Scientist: The target is an antitoxin Xre/MbcA/ParS-like toxin-binding domain-containing protein from Bacteroidota, or possibly one domain of it: MGKLEQYFKGEESWIKYSNLFGEDWTNSNFQLKLLEKCNGKLDIAKVIFYHLGENSLKWMDSNVPALDDLTPLECLNDEKLINRLKECLHRFP

The starting nanobody, numbered sequentially along its chain, is: QGQLVESGGGLVQPGGSLRLSCADAGSLFSTSVLGWYRQAPGKERELVARINSSGTTIYADFVKGRFTISRDNAKSTLYLQMNSLKPEDTAMYYCAKFVYDDREGVLGYWGQGTRVTVSA

Here is the predicted structure of the unmutated complex.
Amino acid sequence: MGKLEQYFKGEESWIKYSNLFGEDWTNSNFQLKLLEKCNGKLDIAKVIFYHLGENSLKWMDSNVPALDDLTPLECLNDEKLINRLKECLHRFP
Amino acid sequence: QGQLVESGGGLVQPGGSLRLSCADAGSLFSTSVLGWYRQAPGKERELVARINSSGTTIYADFVKGRFTISRDNAKSTLYLQMNSLKPEDTAMYYCAKFVYDDREGVLGYWGQGTRVTVSA
């Protein structure tokens, strides 16, 4: 698998994309747990929740081939890996 | 995980309406994200509308309030009501289902498409 962070289109493009998914966000108990698991990164949490719903927390702990077999949680440890996760999410249909 | 069959396409005059349907014979319809996409001759496939499992919708800018996506989970059917059709809406319209996957997050399943032609 190639390294997805090389294809990251920049923070401006990411924010435009992630803002599409905010209407579901009501600060429910589940959503706040997801936000905490995402290290407070609301943009990432919104995209994950819109697409995965109740499966969001489980996926955060799953080894993902597109992330070079890292978990989404592991990708939150540095900026390069955060960009890898953002590009992975940006490729969600 | 599913077989998606679109219907409801056809020939219509500008300003007319069509209602597209997409029946899912597979599983996990009610928990999936669903979408309508279109592809005109010589162009790339593009998003028309999307609706997630809780009913939250997203529309492409060109829709401008003319189309409405909806889902009926009891019938495992996705709809696109298209009003005020224009010649530039002429395309093959595809429905898609995006199912949760432990590894990929989502996996996409696509129908074969239904043709919409808008001409005088």

Colleague: All structures and binding outcomes here are computed rather than measured.

Scientist: What do Thr57Arg and Asp102Leu do to the nanobody?

Colleague: Predicted affinity holds level, so the starting design remains the template. Either residue at 57, in CDR2, only grazes target Glu23. In CDR3, Leu102 replaces a salt bridge to target Lys58 with packing against that lysine and Ser62, suggesting that the charge pair is replaceable.

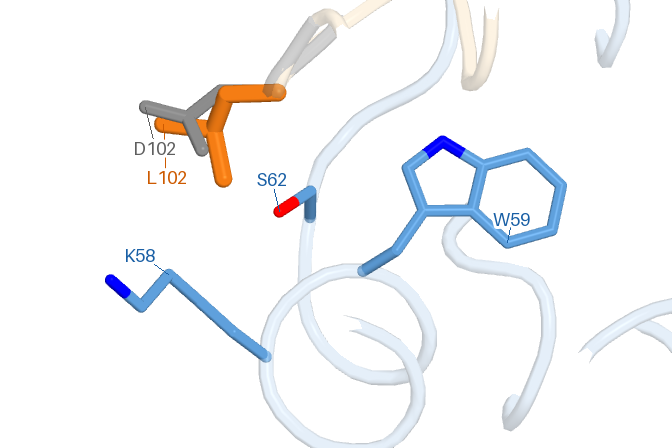
Asp102Leu is shown near target Lys58, Trp59 and Ser62, with the old side chain gray, the new one orange and target residues blue. The close-ups each come from a single predicted structure, whose polar contacts are dashed; only those that persist from model to model count as bonds in the text.

Scientist: What about Ser54Met, Tyr100Gln, Asp101Met and Arg103Tyr?

Colleague: Predicted affinity falls sharply. Tyr100 in CDR3 lies against target Leu52, Asn55, Lys58 and Trp59, while glutamine reaches only the first two. Tyr103 touches target Ser62 but gives up arginine's hydrogen bonds and its salt bridge to target Asp69. Met54 trades a hydrogen bond to target Asp24 for packing on Phe49, and Met101 makes no lasting contact. Several of these losses could contribute.

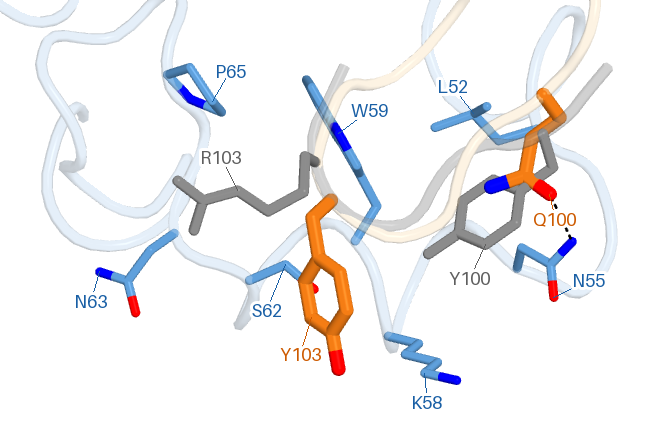
Tyr100Gln and Arg103Tyr are shown with target Leu52, Asn55, Lys58, Trp59 and Ser62.

Scientist: How do Thr56His and Gly105Trp fare?

Colleague: Predicted affinity falls. His56 in CDR2 keeps the hydrogen bonds to target Asp24 and Tyr50 but loses threonine's packing against Glu23 and Tyr50. Trp105 reaches target Pro65, while nearby CDR3 backbone bonds to target Trp59 and Ser62 disappear. The added bulk may unsettle either loop.

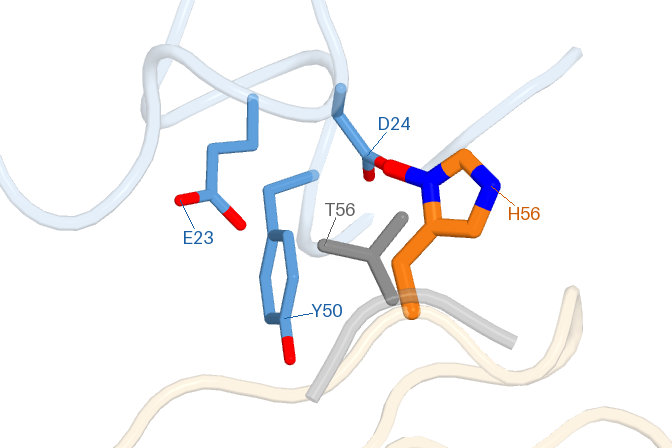
Thr56His is shown beside target Glu23, Asp24 and Tyr50.

Scientist: And Asn52Met with Tyr100Val?

Colleague: There is a steep fall in predicted affinity, and no reliable binding pose emerges. In the template, Asn52 of CDR2 hydrogen-bonds to target Asp24 and the backbone of target Tyr50. Methionine lacks that amide, and valine is probably too short to cover the surface under the binder's Tyr100. Either could be responsible.

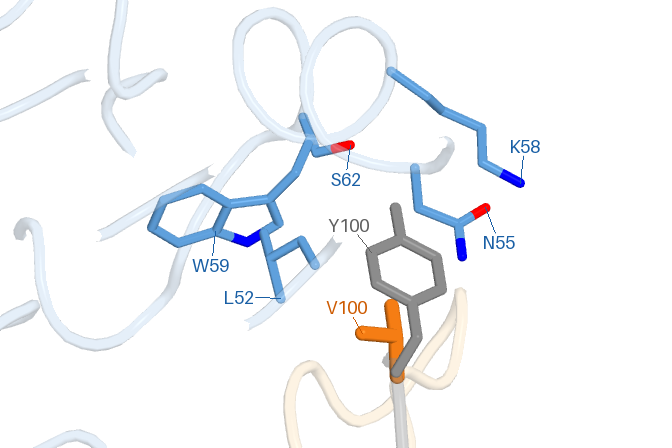
Tyr100Val is overlaid on the template's pose, near target Leu52, Asn55, Lys58 and Trp59.

Scientist: What happens with Val99Ala and Glu104Arg?

Colleague: Predicted affinity is essentially unchanged, and the template stays. Neither CDR3 position holds the target firmly before or after. Elsewhere the binder's Phe98 gains packing against target His51, Leu52 and Phe92 while some hydrogen bonds vanish, changes that may offset each other.

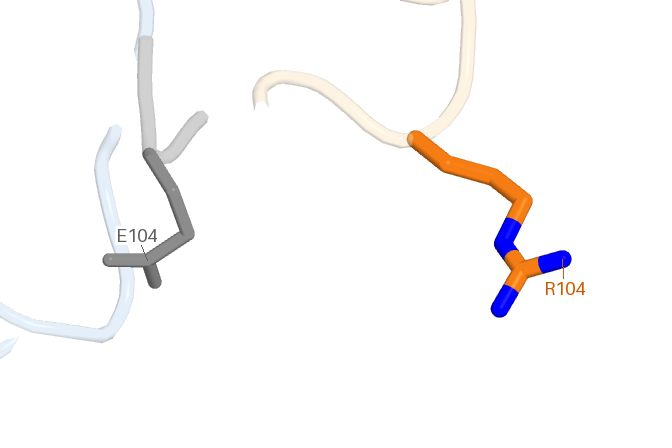
Glu104Arg is shown with the old binder laid onto the new pose and no target residue close enough to draw.

Scientist: What about Arg50Thr and Ser54Arg, both in CDR2?

Colleague: Predicted affinity rises, and this variant becomes the template. Where serine offered a hydrogen bond to target Asp24, Arg54 forms a salt bridge, rests against target Phe49 and bonds to the backbone of Phe49 and Tyr50. Its length and positive charge plausibly suit this acidic spot. Thr50 hydrogen-bonds to target Tyr50 but drops arginine's bonds to His51 and Pro93. The pose also shifts, bringing framework Tyr37 onto target Pro93 and costing CDR3 some hydrogen bonds, so neither mutation can take sole credit.

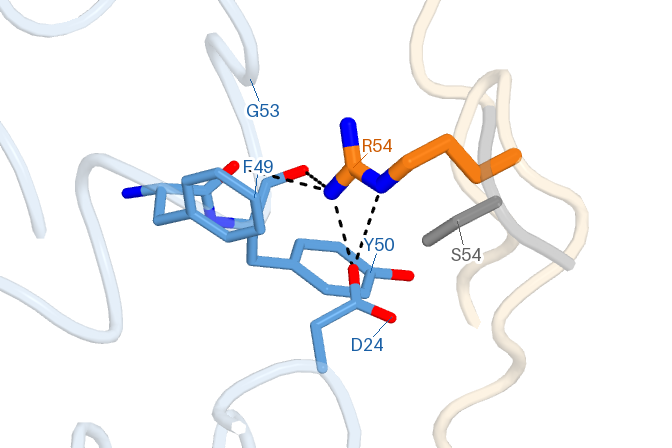
Ser54Arg is shown with target Asp24, Phe49, Tyr50 and Gly53.

Scientist: What comes of Thr50Arg, Val99Ala, Glu104Arg and Val106Gly?

Colleague: Predicted affinity rises again, and all four enter the template. The restored Arg50 lies against target Phe21 and Tyr50 and bonds to the backbone of Pro93. Positions 99 and 104 still have no stable contact, and Gly106 loses valine's packing against target Trp59 and Phe92. Having arginine at both 50 and 54 may explain the gain, though this variant doesn't isolate it.

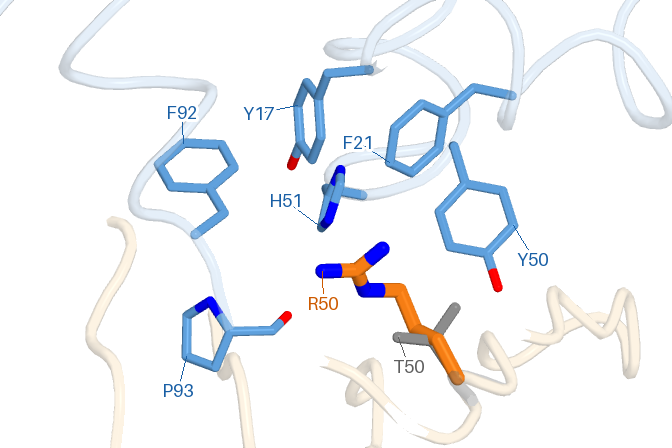
Thr50Arg is shown among target Tyr17, Phe21, Tyr50, His51, Phe92 and Pro93.

Scientist: And Ile51Tyr with Ala96Asp?

Colleague: Predicted affinity falls a long way. Position 51 only brushes target Tyr50 either way, while Asp96, at the base of CDR3, meets target Pro93 more fully than alanine does. The contacts explain little here. Burying a charge or crowding the nanobody's core with tyrosine might be costly.

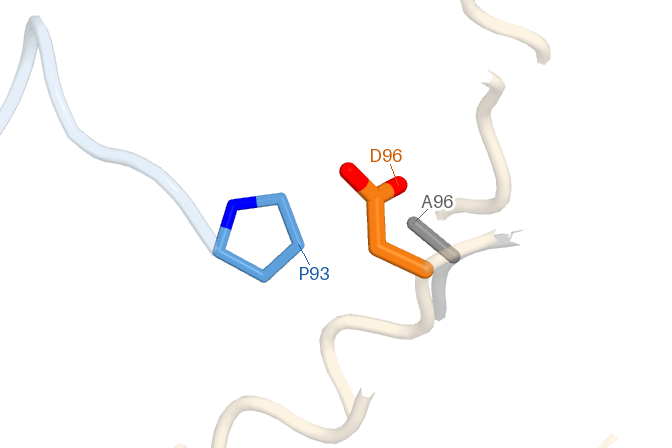
Ala96Asp is shown next to target Pro93.

Scientist: How does a variant with Val33Tyr, Arg50Met, Asp102Ser and Tyr109Arg do?

Colleague: Its predicted affinity falls heavily, and it cannot be placed on the target with confidence. In the template, Val33 of CDR1 touches target His51, Arg50 bonds to target Pro93, Asp102 pairs with target Lys58, and Tyr109 is peripheral. Crowding at 33 or lost polar contacts are possible causes.

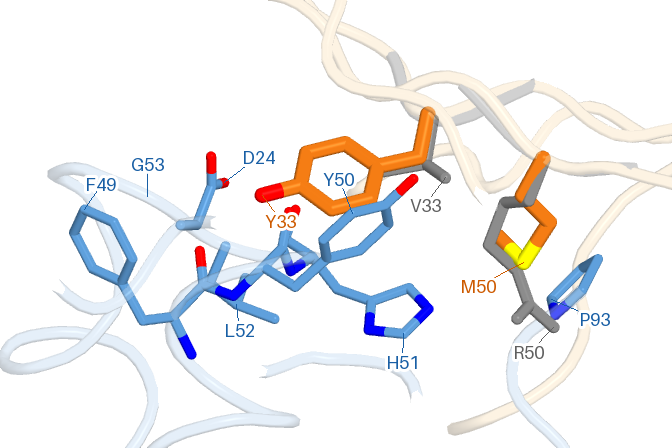
Arg50Met and Val33Tyr are overlaid on the template's pose, near target Tyr50, His51, Leu52 and Pro93.

Scientist: What do Phe98Leu and Gly106Val do in CDR3?

Colleague: They bring a rise in predicted affinity, and both join the template. Val106 covers target Leu52, Trp59 and Phe92, where glycine made no lasting contact. Leu98 keeps target Phe92 and Pro93 but releases His51 and Leu52. The two aliphatic side chains may share this hydrophobic patch well. The binder's Arg50 also exchanges its bond to target Pro93 for bonds to Tyr17 and His51.

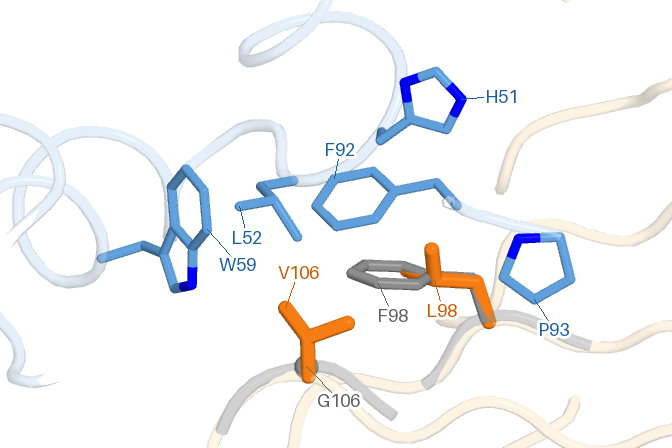
Phe98Leu and Gly106Val are shown with target His51, Leu52, Trp59, Phe92 and Pro93.

Scientist: What about Arg54Gln, Ile58Arg, Leu98Val and Tyr100Arg?

Colleague: Predicted affinity falls steeply, with no trustworthy pose to inspect. Glutamine cannot keep the salt bridge to target Asp24, and valine shortens the side chain at 98. The arginines put charge where Ile58 meets target Leu20, Phe21 and Tyr50, and where Tyr100 meets target Lys58. Both placements seem unfavorable, but the effects can't be separated.

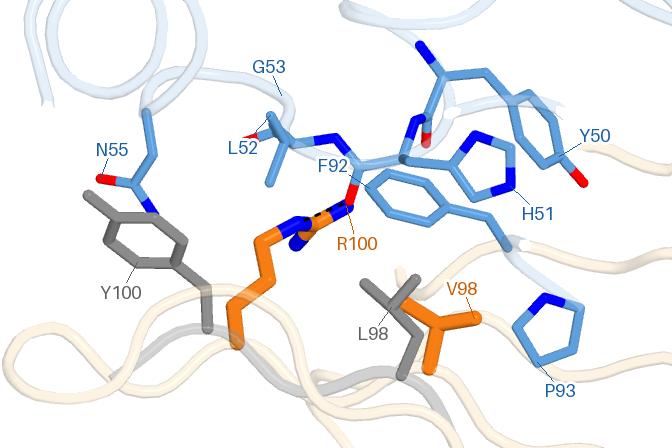
Tyr100Arg and Leu98Val are shown with target His51, Leu52, Asn55, Phe92 and Pro93.

Scientist: And Asn52Tyr with Leu98His?

Colleague: Again the fall in predicted affinity is large, and the binding pose is uncertain. Tyrosine may not fit where the compact Asn52 links target Asp24 and Tyr50, and histidine brings polarity to leucine's nonpolar contact with target Phe92 and Pro93.

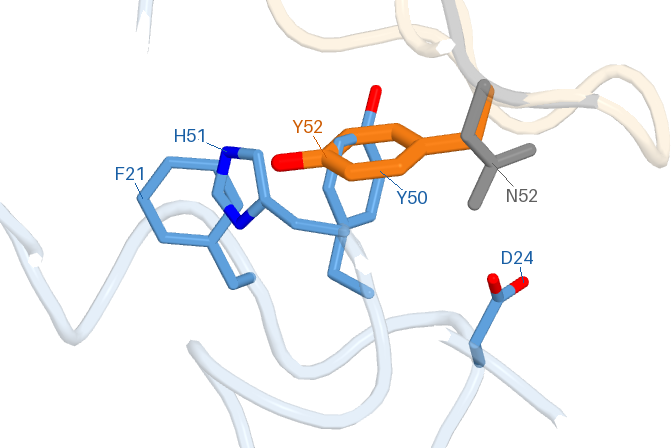
Asn52Tyr is overlaid on the template's pose, near target Phe21, Asp24, Tyr50 and His51.

Scientist: How do Ala96Val and Val106Trp compare with the template?

Colleague: Predicted affinity falls far below it. Val96 still touches target Pro93, and Trp106 adds target His51 to valine's contacts. However, the binder's Arg50 loses target Phe21, and its Tyr100 loses target Lys58. The larger side chains may displace their neighbors, so an extra contact need not mean a better fit.

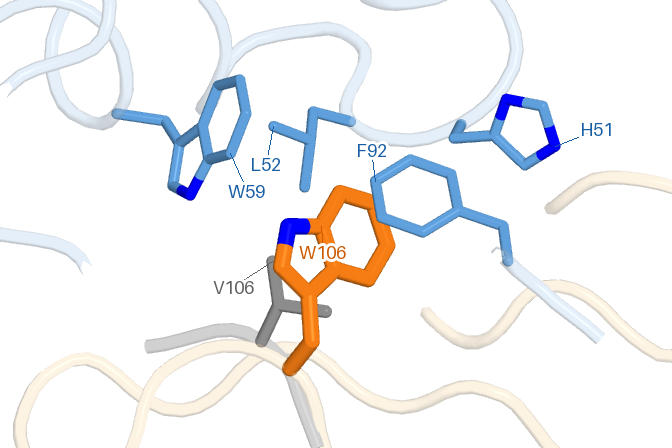
Val106Trp is shown against target His51, Leu52, Trp59 and Phe92.

Scientist: What happens with Thr56Ile and Arg103Gly?

Colleague: Predicted affinity hardly moves, and neither is kept. Ile56 preserves threonine's packing against target Glu23, Asp24 and Tyr50 and the backbone bond to Tyr50, losing the hydrogen bond to Asp24. That suggests a beta-branched shape matters more than the hydroxyl. Arg103 has no stable contact in this template, so glycine has little to lose.

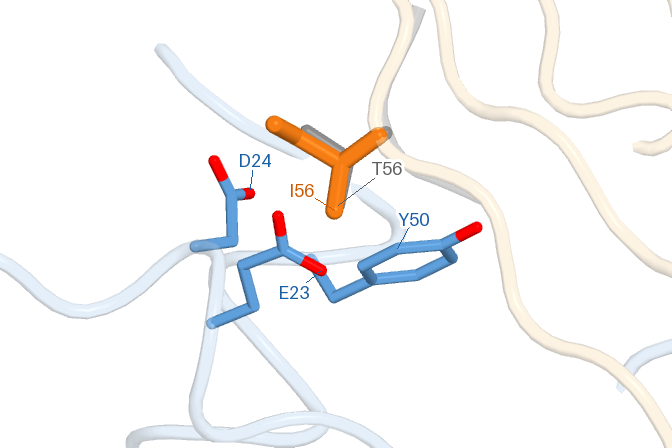
Thr56Ile is shown beside target Glu23, Asp24 and Tyr50.

Scientist: And Ile58Leu with Tyr100Lys?

Colleague: This pair lowers predicted affinity. Leu58 touches the same target residues as isoleucine. Lys100 reaches target Leu52 and Asn55 but loses Lys58 and Trp59, and the binder's Val106 also leaves that tryptophan. Losing the ring and adding positive charge near a target lysine seems the likelier cause.

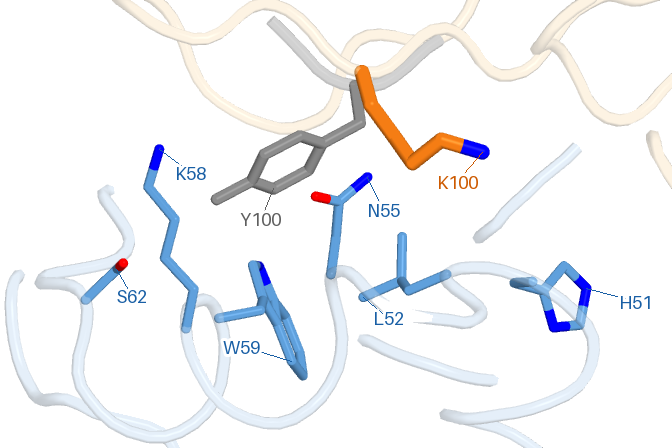
Tyr100Lys is shown with target Leu52, Asn55, Lys58 and Trp59.

Scientist: What about Arg50Tyr and Ile58Val?

Colleague: Predicted affinity stays about the same, so the template is retained. The new tyrosine loses arginine's bonds to target Tyr17 and His51, but lies against target Phe21, Tyr50 and Pro93 and bonds to the backbone of Phe92 and Pro93. Val58 keeps isoleucine's contacts. Both appear to be workable substitutes.

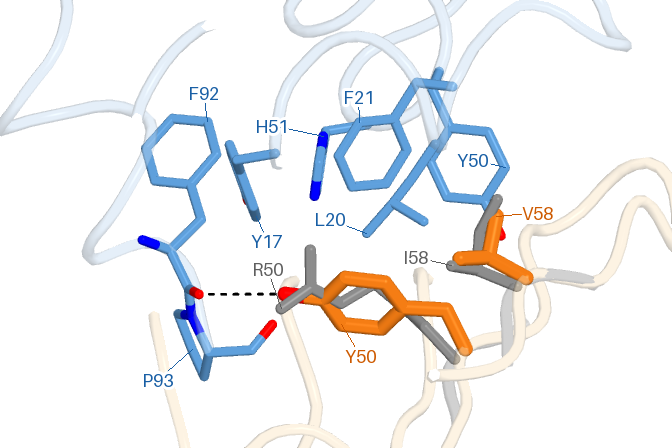
Arg50Tyr and Ile58Val are shown with target Tyr17, Leu20, Phe21, Tyr50, Phe92 and Pro93.

Scientist: How do Thr56Arg, Ile58Thr, Leu98Asp and Asp102Lys fare?

Colleague: Predicted affinity falls sharply. Arg56 gains a salt bridge to target Asp24 but stops packing against Glu23 and Tyr50. Thr58 keeps its contacts, Asp98 loses target Phe92, and Lys102 forfeits the salt bridge to target Lys58. Polar groups on the hydrophobic patches and the reversed charge probably outweigh the new ion pair.

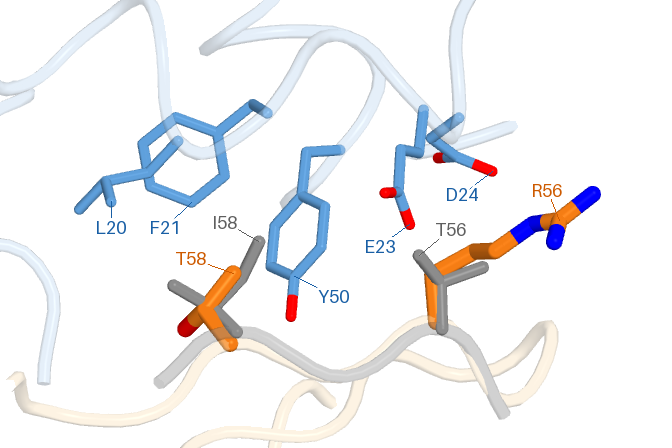
Thr56Arg and Ile58Thr are shown with target Leu20, Phe21, Glu23, Asp24 and Tyr50.

Scientist: Which design comes out best overall?

Colleague: The template carrying Ser54Arg, Phe98Leu, Val99Ala and Glu104Arg, with Arg50 and Val106 restored. Its predicted affinity is far above the starting design's, and its interface is modelled with confidence: QGQLVESGGGLVQPGGSLRLSCADAGSLFSTSVLGWYRQAPGKERELVARINSRGTTIYADFVKGRFTISRDNAKSTLYLQMNSLKPEDTAMYYCAKLAYDDRRGVLGYWGQGTRVTVSA

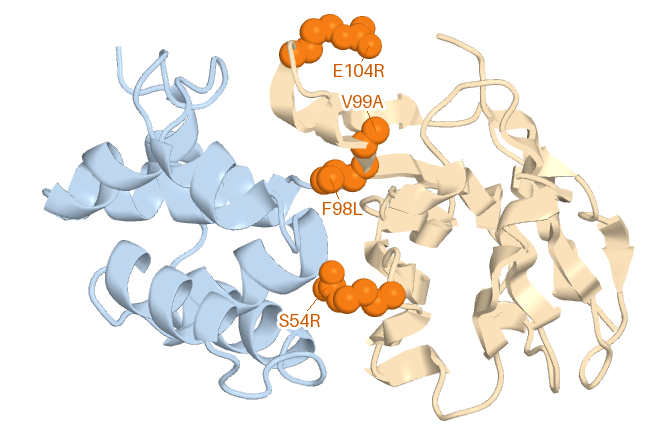
The final complex is shown with the target pale blue, the binder pale orange and side chains that differ from the start as orange spheres.

Scientist: So what does this target want from a binder?

Colleague: The mutations come in groups, so preferences at single positions are inferences. In CDR2, the predictions favor Arg54 and a compact Asn52, both engaging target Asp24 and the backbone around target Tyr50. Binder position 50 suits a large side chain that both packs and hydrogen-bonds, arginine or tyrosine. Position 56 accepts threonine or isoleucine, and 58 suits isoleucine or valine against target Leu20, Phe21 and Tyr50.

In CDR3, they favor a small Ala96 and moderately sized hydrophobic residues, Leu98 and Val106, over the patch formed by target Leu52, Trp59, Phe92 and Pro93. They also favor Tyr100 against target Asn55, Lys58 and Trp59, since every variant replacing it has lower predicted affinity. Binder positions 99, 103 and 104 look more permissive. The predictions argue against extra bulk at 52, 96 or 106, polar or charged side chains at 58, 96 or 98, and giving up the aromatic ring at 100.